# Antibody mutations against a DUF3572 family protein

Target, a DUF3572 family protein: MIDSTGHRISAEQAEEIATQALVQMTSDPEQVGRFLATSGIGPEAIRTAAAEPGFLAGVLEFYMSDEALLLAFCENAGIRPTMIAAARHVLAKDLPNDA

Starting antibody Fv, numbered sequentially along each chain: VH: QVQLVQSGAEVKKPGSSVKVSCKASGGTLSNYRVGWVRQAPGQGLEWVGSVIPVIDLTNYARKFQGRVTITADKSSNIAYMELTSLRFEDTAVYYCARPPFRTFGLFDLSDERYKEVWGQGTTVTVSS VL: QSALTQPPSASGSPGQSVTISCTGTYNDVGDDSLFSWYQQHAGKVPKLMIFEDSNRPSGVPDRFSGSKSGNTASLTVSGLQAEDEADYYCSSYLGVRKGYVFGGGTKLTVL

Computed backbone of the complex, before any changes:
Amino acid sequence: MIDSTGHRISAEQAEEIATQALVQMTSDPEQVGRFLATSGIGPEAIRTAAAEPGFLAGVLEFYMSDEALLLAFCENAGIRPTMIAAARHVLAKDLPNDA
Amino acid sequence: QVQLVQSGAEVKKPGSSVKVSCKASGGTLSNYRVGWVRQAPGQGLEWVGSVIPVIDLTNYARKFQGRVTITADKSSNIAYMELTSLRFEDTAVYYCARPPFRTFGLFDLSDERYKEVWGQGTTVTVSS
Amino acid sequence: QSALTQPPSASGSPGQSVTISCTGTYNDVGDDSLFSWYQQHAGKVPKLMIFEDSNRPSGVPDRFSGSKSGNTASLTVSGLQAEDEADYYCSSYLGVRKGYVFGGGTKLTVL
């Protein structure tokens, strides 16, 4: 939690933020291509991978690695960038392989 | 204003399948989560699943996993719910809805893009 | 059986207040789960009354209020009116694996 007001993000909120980030990514084939290349997932597997634990955290990690992409998403969604890191943290905390 | 219009009532035999459609007019479904909820006669609401059409992201209630398929055709603006291996207890009214059942204070619900819309419901009767 | 438990009925006289409870049994889903409340008149589609525990969508009268304490969400209807007679359902998202769940519903009768 990094919101200076102490705001906590629920699992539901974190999933929706990451889902909207994924939806926005699909509007730009170059961004999709970069994401798939770094994640090792083929384009046909996005639908099945999107249901997997941790996939949504990976989407947010992709945005966090590209400041321009991150800031554009946050401006369009009306979300402060600190909410992205908090959402990723919530999405990642139950993953078995994050140890 | 967006409206969701569902396909007509169906009478099915046990063991068969049903496919219910949900067409949007006055707006698009493609970027939004479309949920499916059913209600058996005299009973409560039960979530079946959802889809986000543009990314074909589905989520199904565990109870229906393996029997339900929720799809969408982005170009025609129609979402579908197909339920197979029908049982008597699948008799219900099936609703589609947008936005889904997850709404954040981050989004203005008075904004037309996030306004709640329900279909009129589709009655599915499973009888022999 | 639902993971969200509601009383099957509630009642009140016009002008009174009624509170409907919704208790979750999943302490392992996350203590930060958010609750919504839906109203359904007989023969009609459901309508969202409360989201994120206590927020009202535009157009919902402020005599409908929501709160949460621990795993129990509450819907309070104050200044009860005849038109409030309906079924009320709580709901919550219990994570990717369990999905979205509704309570069993509470029939509110206005005496």

All structures and binding outcomes here were computed, not measured.

## Step 1

Heavy Phe104Ala ranked about level with the starting baseline and was not kept. The CDR-H3 ring had rested against target Glu12 and Gln13, whereas alanine only grazed Gln13 and Met83. Light Val96 gained contact with target Glu15, and the ring appeared dispensable.

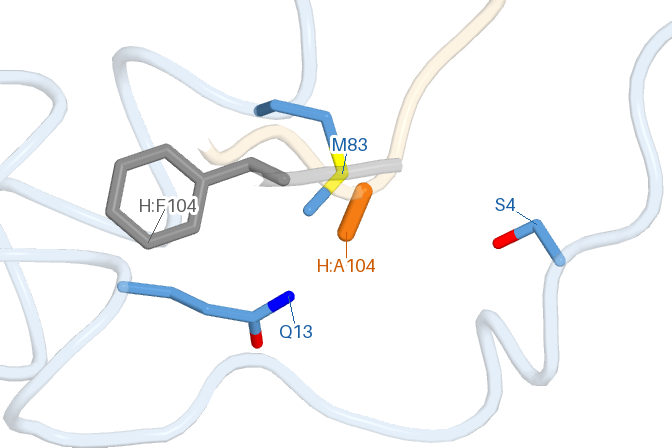
Heavy Phe104Ala near target Ser4, Gln13 and Met83 (blue), with the old side chain (gray) overlaid on the pose of the new one (orange). Only one of the repeated predictions is pictured each time, with dashes for its possible hydrogen bonds; the text counts only contacts that most of the models share.

## Step 2

Light Leu34Phe was predicted to impair binding and was dropped. The CDR-L1 leucine had lain against target Ser10 and Gln13. The mutant could not be placed reliably, so the cause remained unclear.

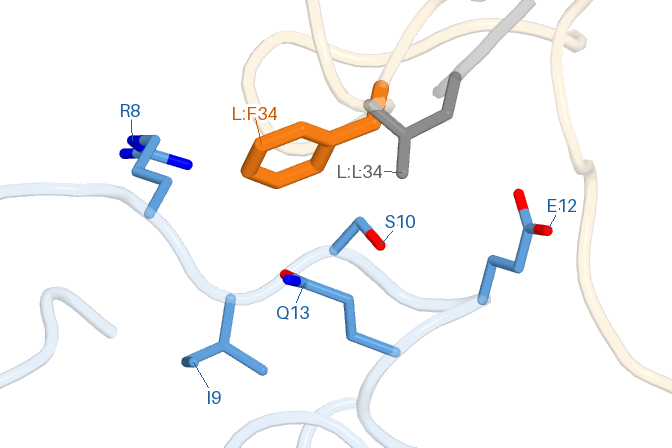
Light Leu34Phe with target Arg8, Ile9, Ser10, Glu12 and Gln13.

## Step 3

Heavy Ile52Phe, Val54Asn and Leu57Gln with light Tyr93Asp ranked far worse and were discarded. No dependable pose emerged. Polar replacements may have suited target Val23 and Ala50 poorly, and light Asp93 may have been repelled by target Glu12 and Glu15, which the tyrosine had touched.

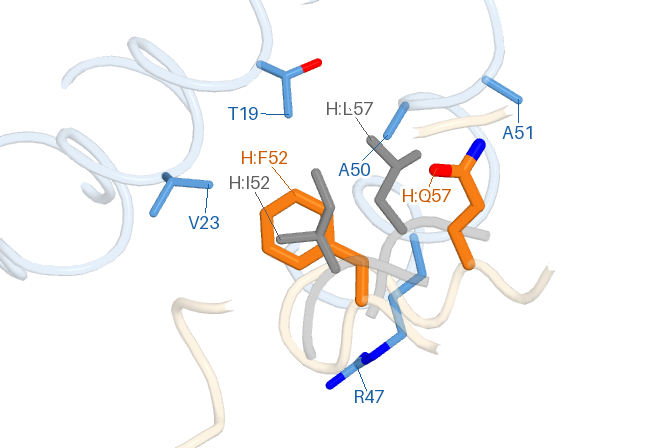
Heavy Ile52Phe and Leu57Gln with target Thr19, Val23, Arg47, Ala50 and Ala51.

## Step 4

Light Leu34Asn left predicted affinity essentially unchanged, and the baseline stood. Asparagine kept contact with target Gln13 but not Ser10, while heavy Leu106 reached target Gly78 and Arg80. Light position 34 apparently did not need to be hydrophobic.

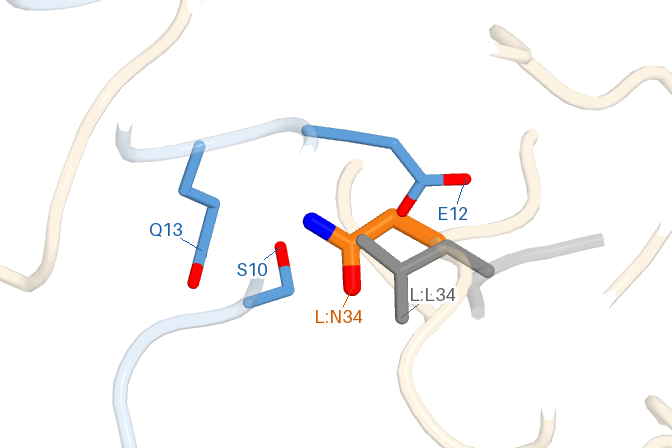
Light Leu34Asn with target Ser10, Glu12 and Gln13.

## Step 5

Heavy Asp56Trp, Leu57Met and Phe104His with light Tyr93Lys ranked about the same and were not adopted. In a shifted pose, heavy Trp56 touched target Arg47 without the former salt bridge, heavy Met57 met target Phe55 and Leu56, and heavy His104 made little contact. New salt bridges, including light Lys93 to target Glu15, may have offset the losses.

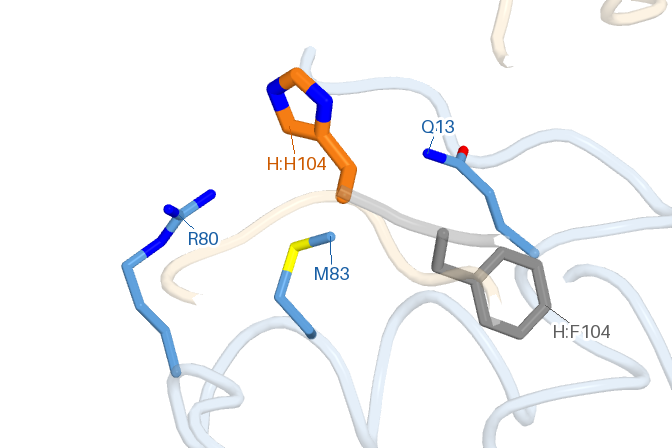
Heavy Phe104His with target Gln13, Arg80 and Met83, the old binder overlaid on the new pose.

## Step 6

Heavy Val34Ile, Ile52Phe and Phe104Ser with light Leu34Phe were disfavored by the calculation and set aside. The pose moved: heavy Phe52 met target Thr19, heavy Ser104 hydrogen-bonded to the target Arg8 backbone, and light Phe34 lay along target Arg8 to Ser10. Heavy Arg33 switched its salt bridge from target Glu16 to Glu15. Light Leu34Phe, already unfavorable alone, may have contributed.

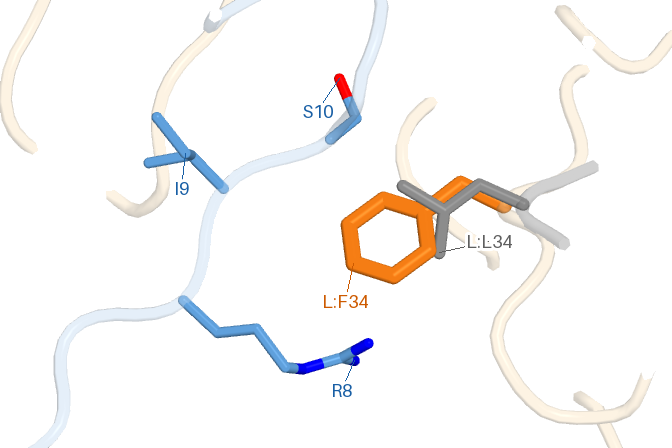
Light Leu34Phe with target Arg8, Ile9 and Ser10, the old binder overlaid on the new pose.

## Step 7

Heavy Pro99Ile was predicted to improve binding greatly and entered the baseline. Neither residue at this CDR-H3 position touched the target steadily. However, the pose shifted, bringing heavy Phe101 against target Glu16 and Thr19, and heavy Ile55 against target Ile46. Proline restricts the backbone, so replacing it may have let the loop settle better against the target helix.

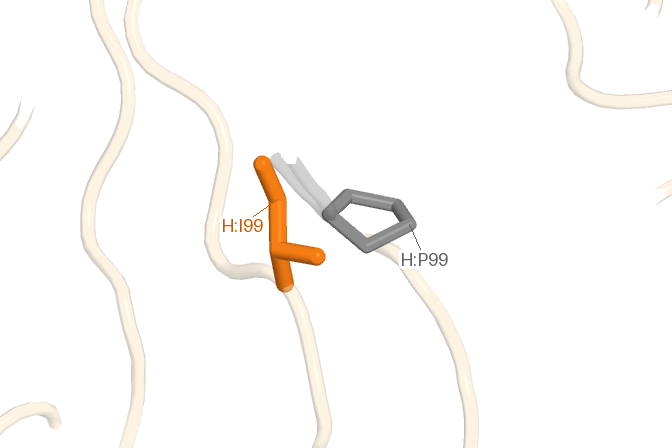
Heavy Pro99Ile, with no target residue close enough to draw.

## Step 8

Heavy Leu109Pro made no appreciable difference to the ranking and was not kept. This CDR-H3 position had no stable target contact before or after. Elsewhere, heavy Asn31 and Arg102 gained hydrogen bonds to target Ser27 and Glu16, respectively, while light-chain contacts with target Glu12, Gln13 and Ala51 lapsed.

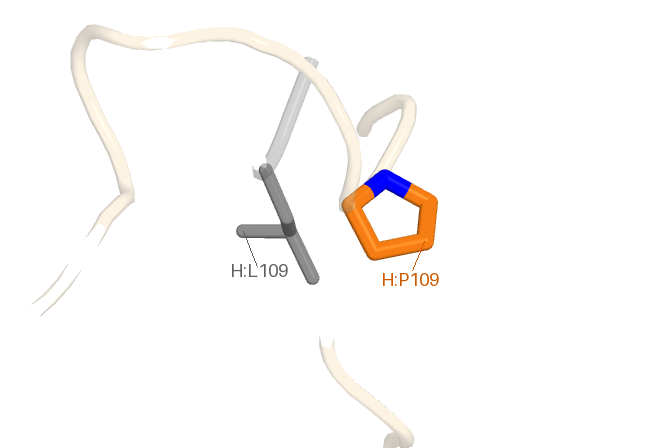
Heavy Leu109Pro, with no target residue near enough to show.

## Step 9

With heavy Thr103Val and Phe104Glu plus light Leu34Phe and Val96Ile, predicted affinity stayed about level, and the baseline was retained. Heavy Val103 settled against target Gln13, Glu16 and Ile17, perhaps compensating for heavy Glu104, which gave up the ring's packing and only brushed target Met83. Light Ile96 preserved the valine's contacts. Light Phe34, against target Ser10 and Gln13, was tolerated in this setting.

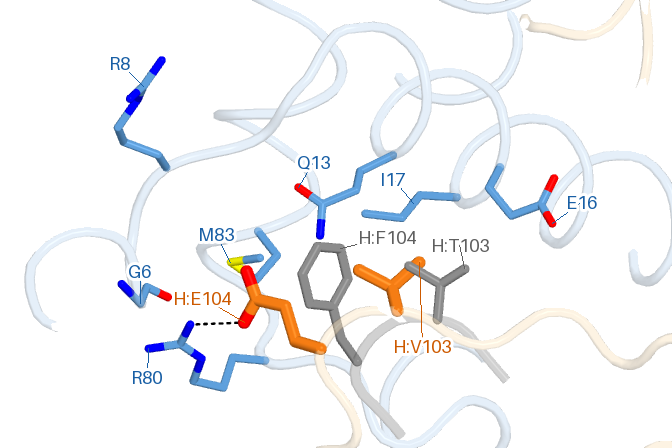
Heavy Phe104Glu and Thr103Val with target residues including Gln13, Glu16, Ile17 and Met83.

## Step 10

Heavy Leu29Phe, Ser30Leu and Phe107Ser with light Leu34Arg ranked better, and all were carried forward. Heavy Ser107 replaced ring packing at target Ala77 with a hydrogen bond to its backbone. Light Arg34 still lay against target Gln13 but now hydrogen-bonded to it and to the target Arg8 backbone. Light Glu52 also bonded to target Gln13.

Heavy positions 29 and 30 made no lasting target contact, and heavy Ile55 left target Ile46. The added hydrogen bonds plausibly explained the gain, although no mutation was tested separately.

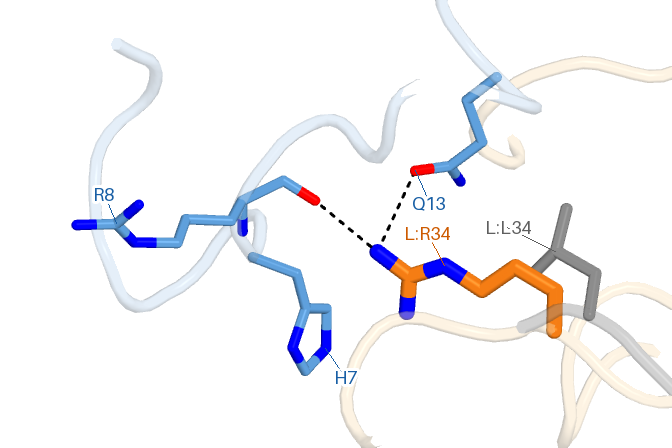
Light Leu34Arg with target His7, Arg8 and Gln13.

## Step 11

The calculation neither favored nor disfavored heavy Phe104Met, so phenylalanine stayed. Methionine exchanged contacts with target Gln13 and Met83 for one with Ala77 and a backbone hydrogen bond to target Ser4. Light Arg34 gained a salt bridge to target Asp3. Heavy position 104 again looked permissive.

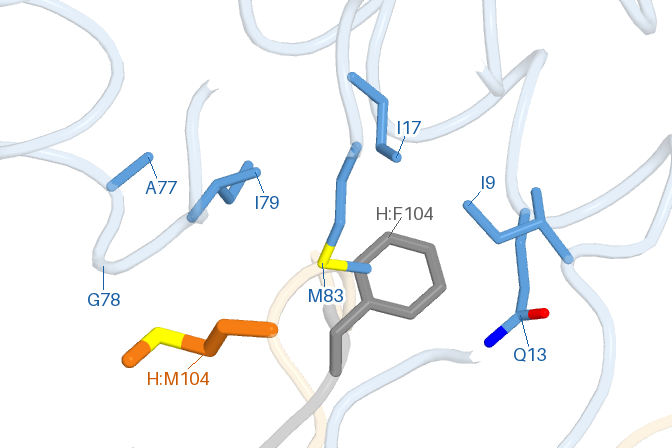
Heavy Phe104Met with target residues including Gln13, Ala77 and Met83.

## Step 12

Predicted affinity was lower with heavy Arg33Leu and Leu106Ile plus light Asp32Ser and Tyr93Gly, which were dropped. Target Glu16 lost its salt bridge to heavy Arg33 and its hydrogen bond to light Tyr93. Heavy Ile106 only skimmed the target loop where leucine had rested, while light Ser32 stayed against target Ser10. New contacts from heavy Arg102 to target Glu12 and Glu16 apparently did not compensate.

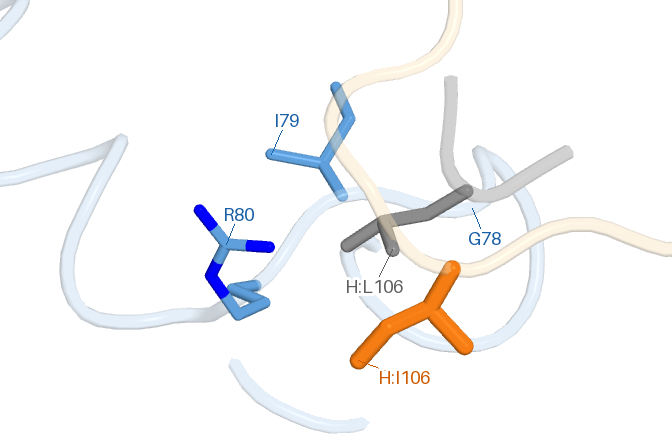
Heavy Leu106Ile with target Gly78, Ile79 and Arg80.

## Step 13

Heavy Arg33Asp was predicted to impair binding severely and was rejected. The CDR-H1 salt bridge to target Glu16 disappeared, as did the hydrogen bonds from heavy Ser107 and light Arg34. Heavy Arg102 formed its own bridge to target Glu16. Reversing the charge near this acidic helix probably caused repulsion and unsettled the wider interface.

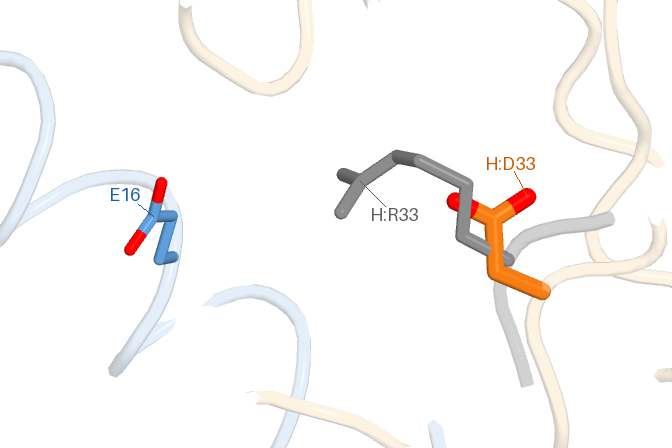
Heavy Arg33Asp with target Glu16.

## Step 14

Heavy Val54Ile, Phe101Gly and Phe104Leu with light Glu52Phe ranked far worse, leaving the baseline in place. Heavy Phe101 had spanned target Glu16, Thr19, Gln20 and Val23, a surface glycine could hardly reach. Target Gln13 also lost its hydrogen bonds to light Glu52 and Arg34. These losses seemed to outweigh the broader packing of heavy Ile54 and Leu104.

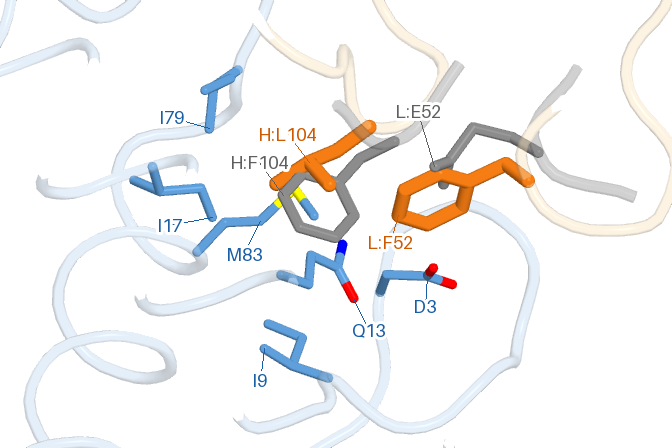
Heavy Phe104Leu and light Glu52Phe with target residues including Gln13, Ile17, Ile79 and Met83.

## Step 15

Heavy Phe101Tyr and Phe104Tyr with light Asp32Asn and Leu94Ser were disfavored by the calculation and not retained. Heavy Tyr101 no longer covered target Thr19 and Val23, though heavy Tyr104 added target Ile17 and Ile79. Light Asn32 loosened from target Ser10, and light Ser94 had no stable contact. Light Arg34 and Glu52 lost their hydrogen bonds to the target, a possible reason for the decline.

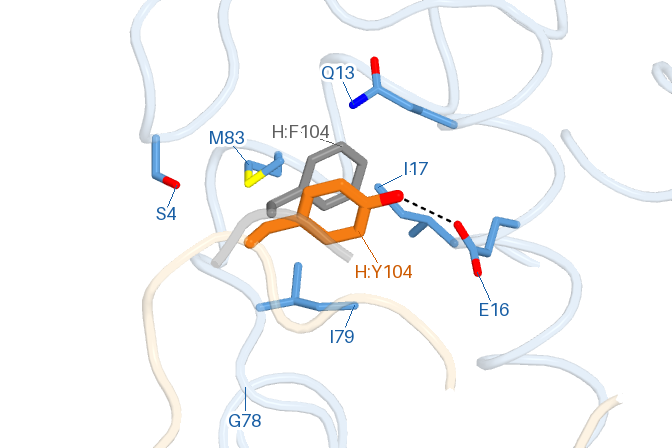
Heavy Phe104Tyr with target residues including Gln13, Ile17, Ile79 and Met83.

## Step 16

Heavy Ile55Gly with light Arg34Pro, Gly95Leu and Val96Ile gave far lower predicted affinity and was discarded. Without a trustworthy pose, only the old contacts offered clues. Glycine removed the CDR-H2 side chain that had covered target Leu22 and Val23, and proline could not donate the arginine's hydrogen bonds to target Arg8 and Gln13.

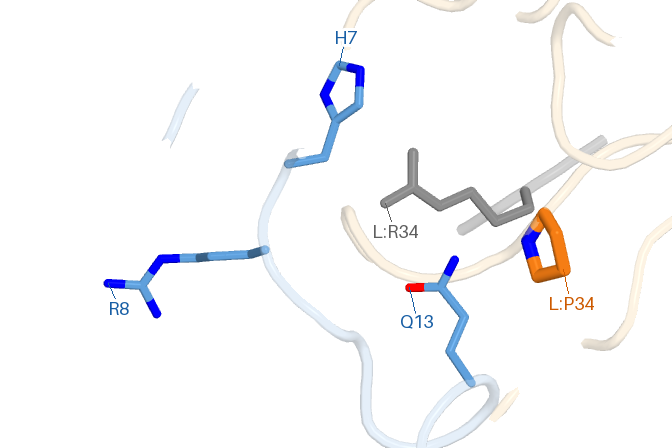
Light Arg34Pro with target His7, Arg8 and Gln13, the variant overlaid on the earlier design's pose.

## Step 17

Heavy Leu106Phe ranked alongside the baseline and was not adopted. Leucine had lain along target Gly78, Ile79 and Arg80, whereas the ring met only Arg80, and heavy Ser107 lost its hydrogen bond. The contacts did not explain why the ranking held.

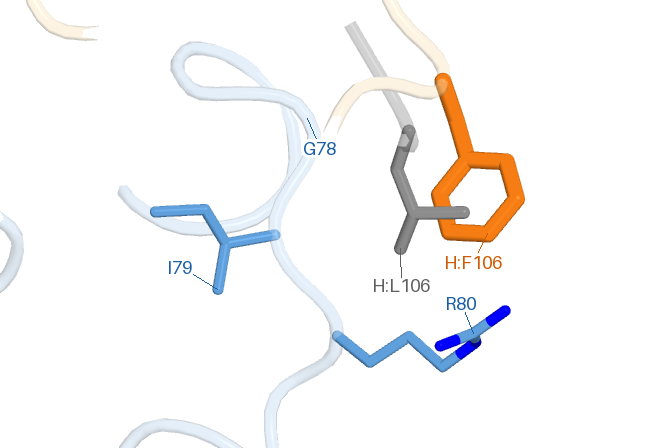
Heavy Leu106Phe with target Gly78, Ile79 and Arg80.

## Step 18

Heavy Phe101Tyr with light Arg34Asp, Tyr93Asn and Arg97Met left predicted affinity about the same, and the baseline stood. Heavy Tyr101 still touched target Glu16 and Gln20, light Asn93 preserved the hydrogen bond to target Glu16, and light Met97 stayed against target Ala51. Yet light Asp34 scarcely reached target Gln13, heavy Arg33 lost its salt bridge, and heavy Ser107 and Tyr114 lost hydrogen bonds. New contacts from heavy Arg102 to target Gln13 and Glu16 offered at most a partial explanation.

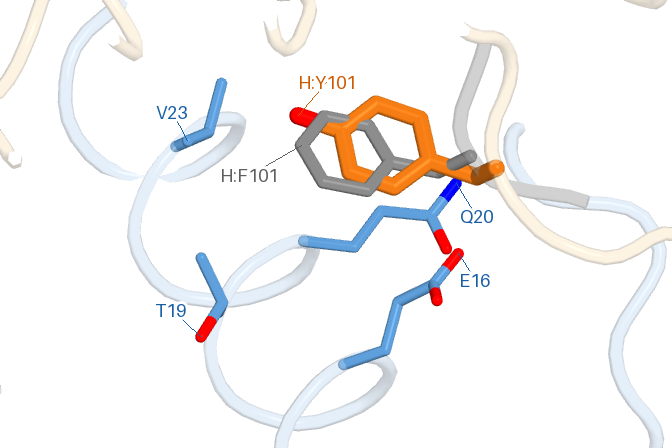
Heavy Phe101Tyr with target Glu16, Thr19, Gln20 and Val23.

## The best design and what the predictions favored

The best design came from step 10 and carried heavy Leu29Phe, Ser30Leu, Pro99Ile and Phe107Ser with light Leu34Arg. It ranked far better than the start, with a confidently predicted interface.

Final sequence: VH: QVQLVQSGAEVKKPGSSVKVSCKASGGTFLNYRVGWVRQAPGQGLEWVGSVIPVIDLTNYARKFQGRVTITADKSSNIAYMELTSLRFEDTAVYYCARIPFRTFGLSDLSDERYKEVWGQGTTVTVSS VL: QSALTQPPSASGSPGQSVTISCTGTYNDVGDDSRFSWYQQHAGKVPKLMIFEDSNRPSGVPDRFSGSKSGNTASLTVSGLQAEDEADYYCSSYLGVRKGYVFGGGTKLTVL

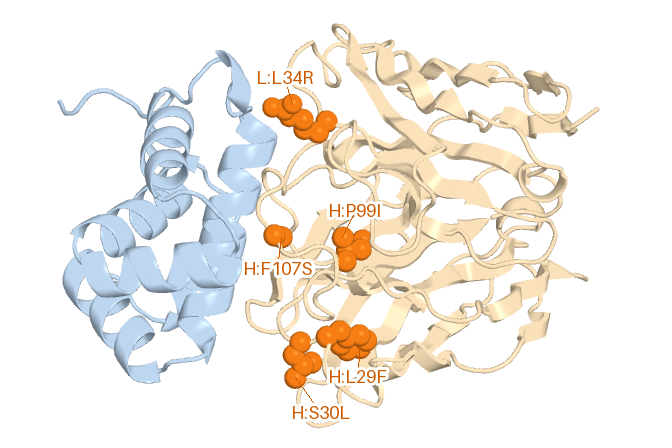
The whole final complex, with the target pale blue, the binder pale orange and side chains that differ from the start as orange spheres.

The predictions favored a positive side chain at heavy 33, facing target Glu16, and isoleucine over proline at heavy 99, probably for its effect on loop shape. Both preferences rested on single mutations, although the salt bridge itself was once lost without penalty.

Combined mutations suggested an aromatic ring at heavy 101 along the target helix, and hydrophobic residues at heavy 54, 55 and 57 against target Leu22, Val23 and Ala50. They also pointed to hydrogen-bonding side chains at light 34 and 52 for target Gln13, at light 93 for target Glu16, and at heavy 107 for the target Ala77 backbone, though not every bond was essential. Heavy 104 tolerated varied side chains, and heavy 106 accepted leucine or phenylalanine.

Most clearly, the predictions argued against aspartate at heavy 33. With less certainty about individual causes, they also disfavored glycine at heavy 55, heavy 101 or light 93, aspartate at light 93, and proline at light 34.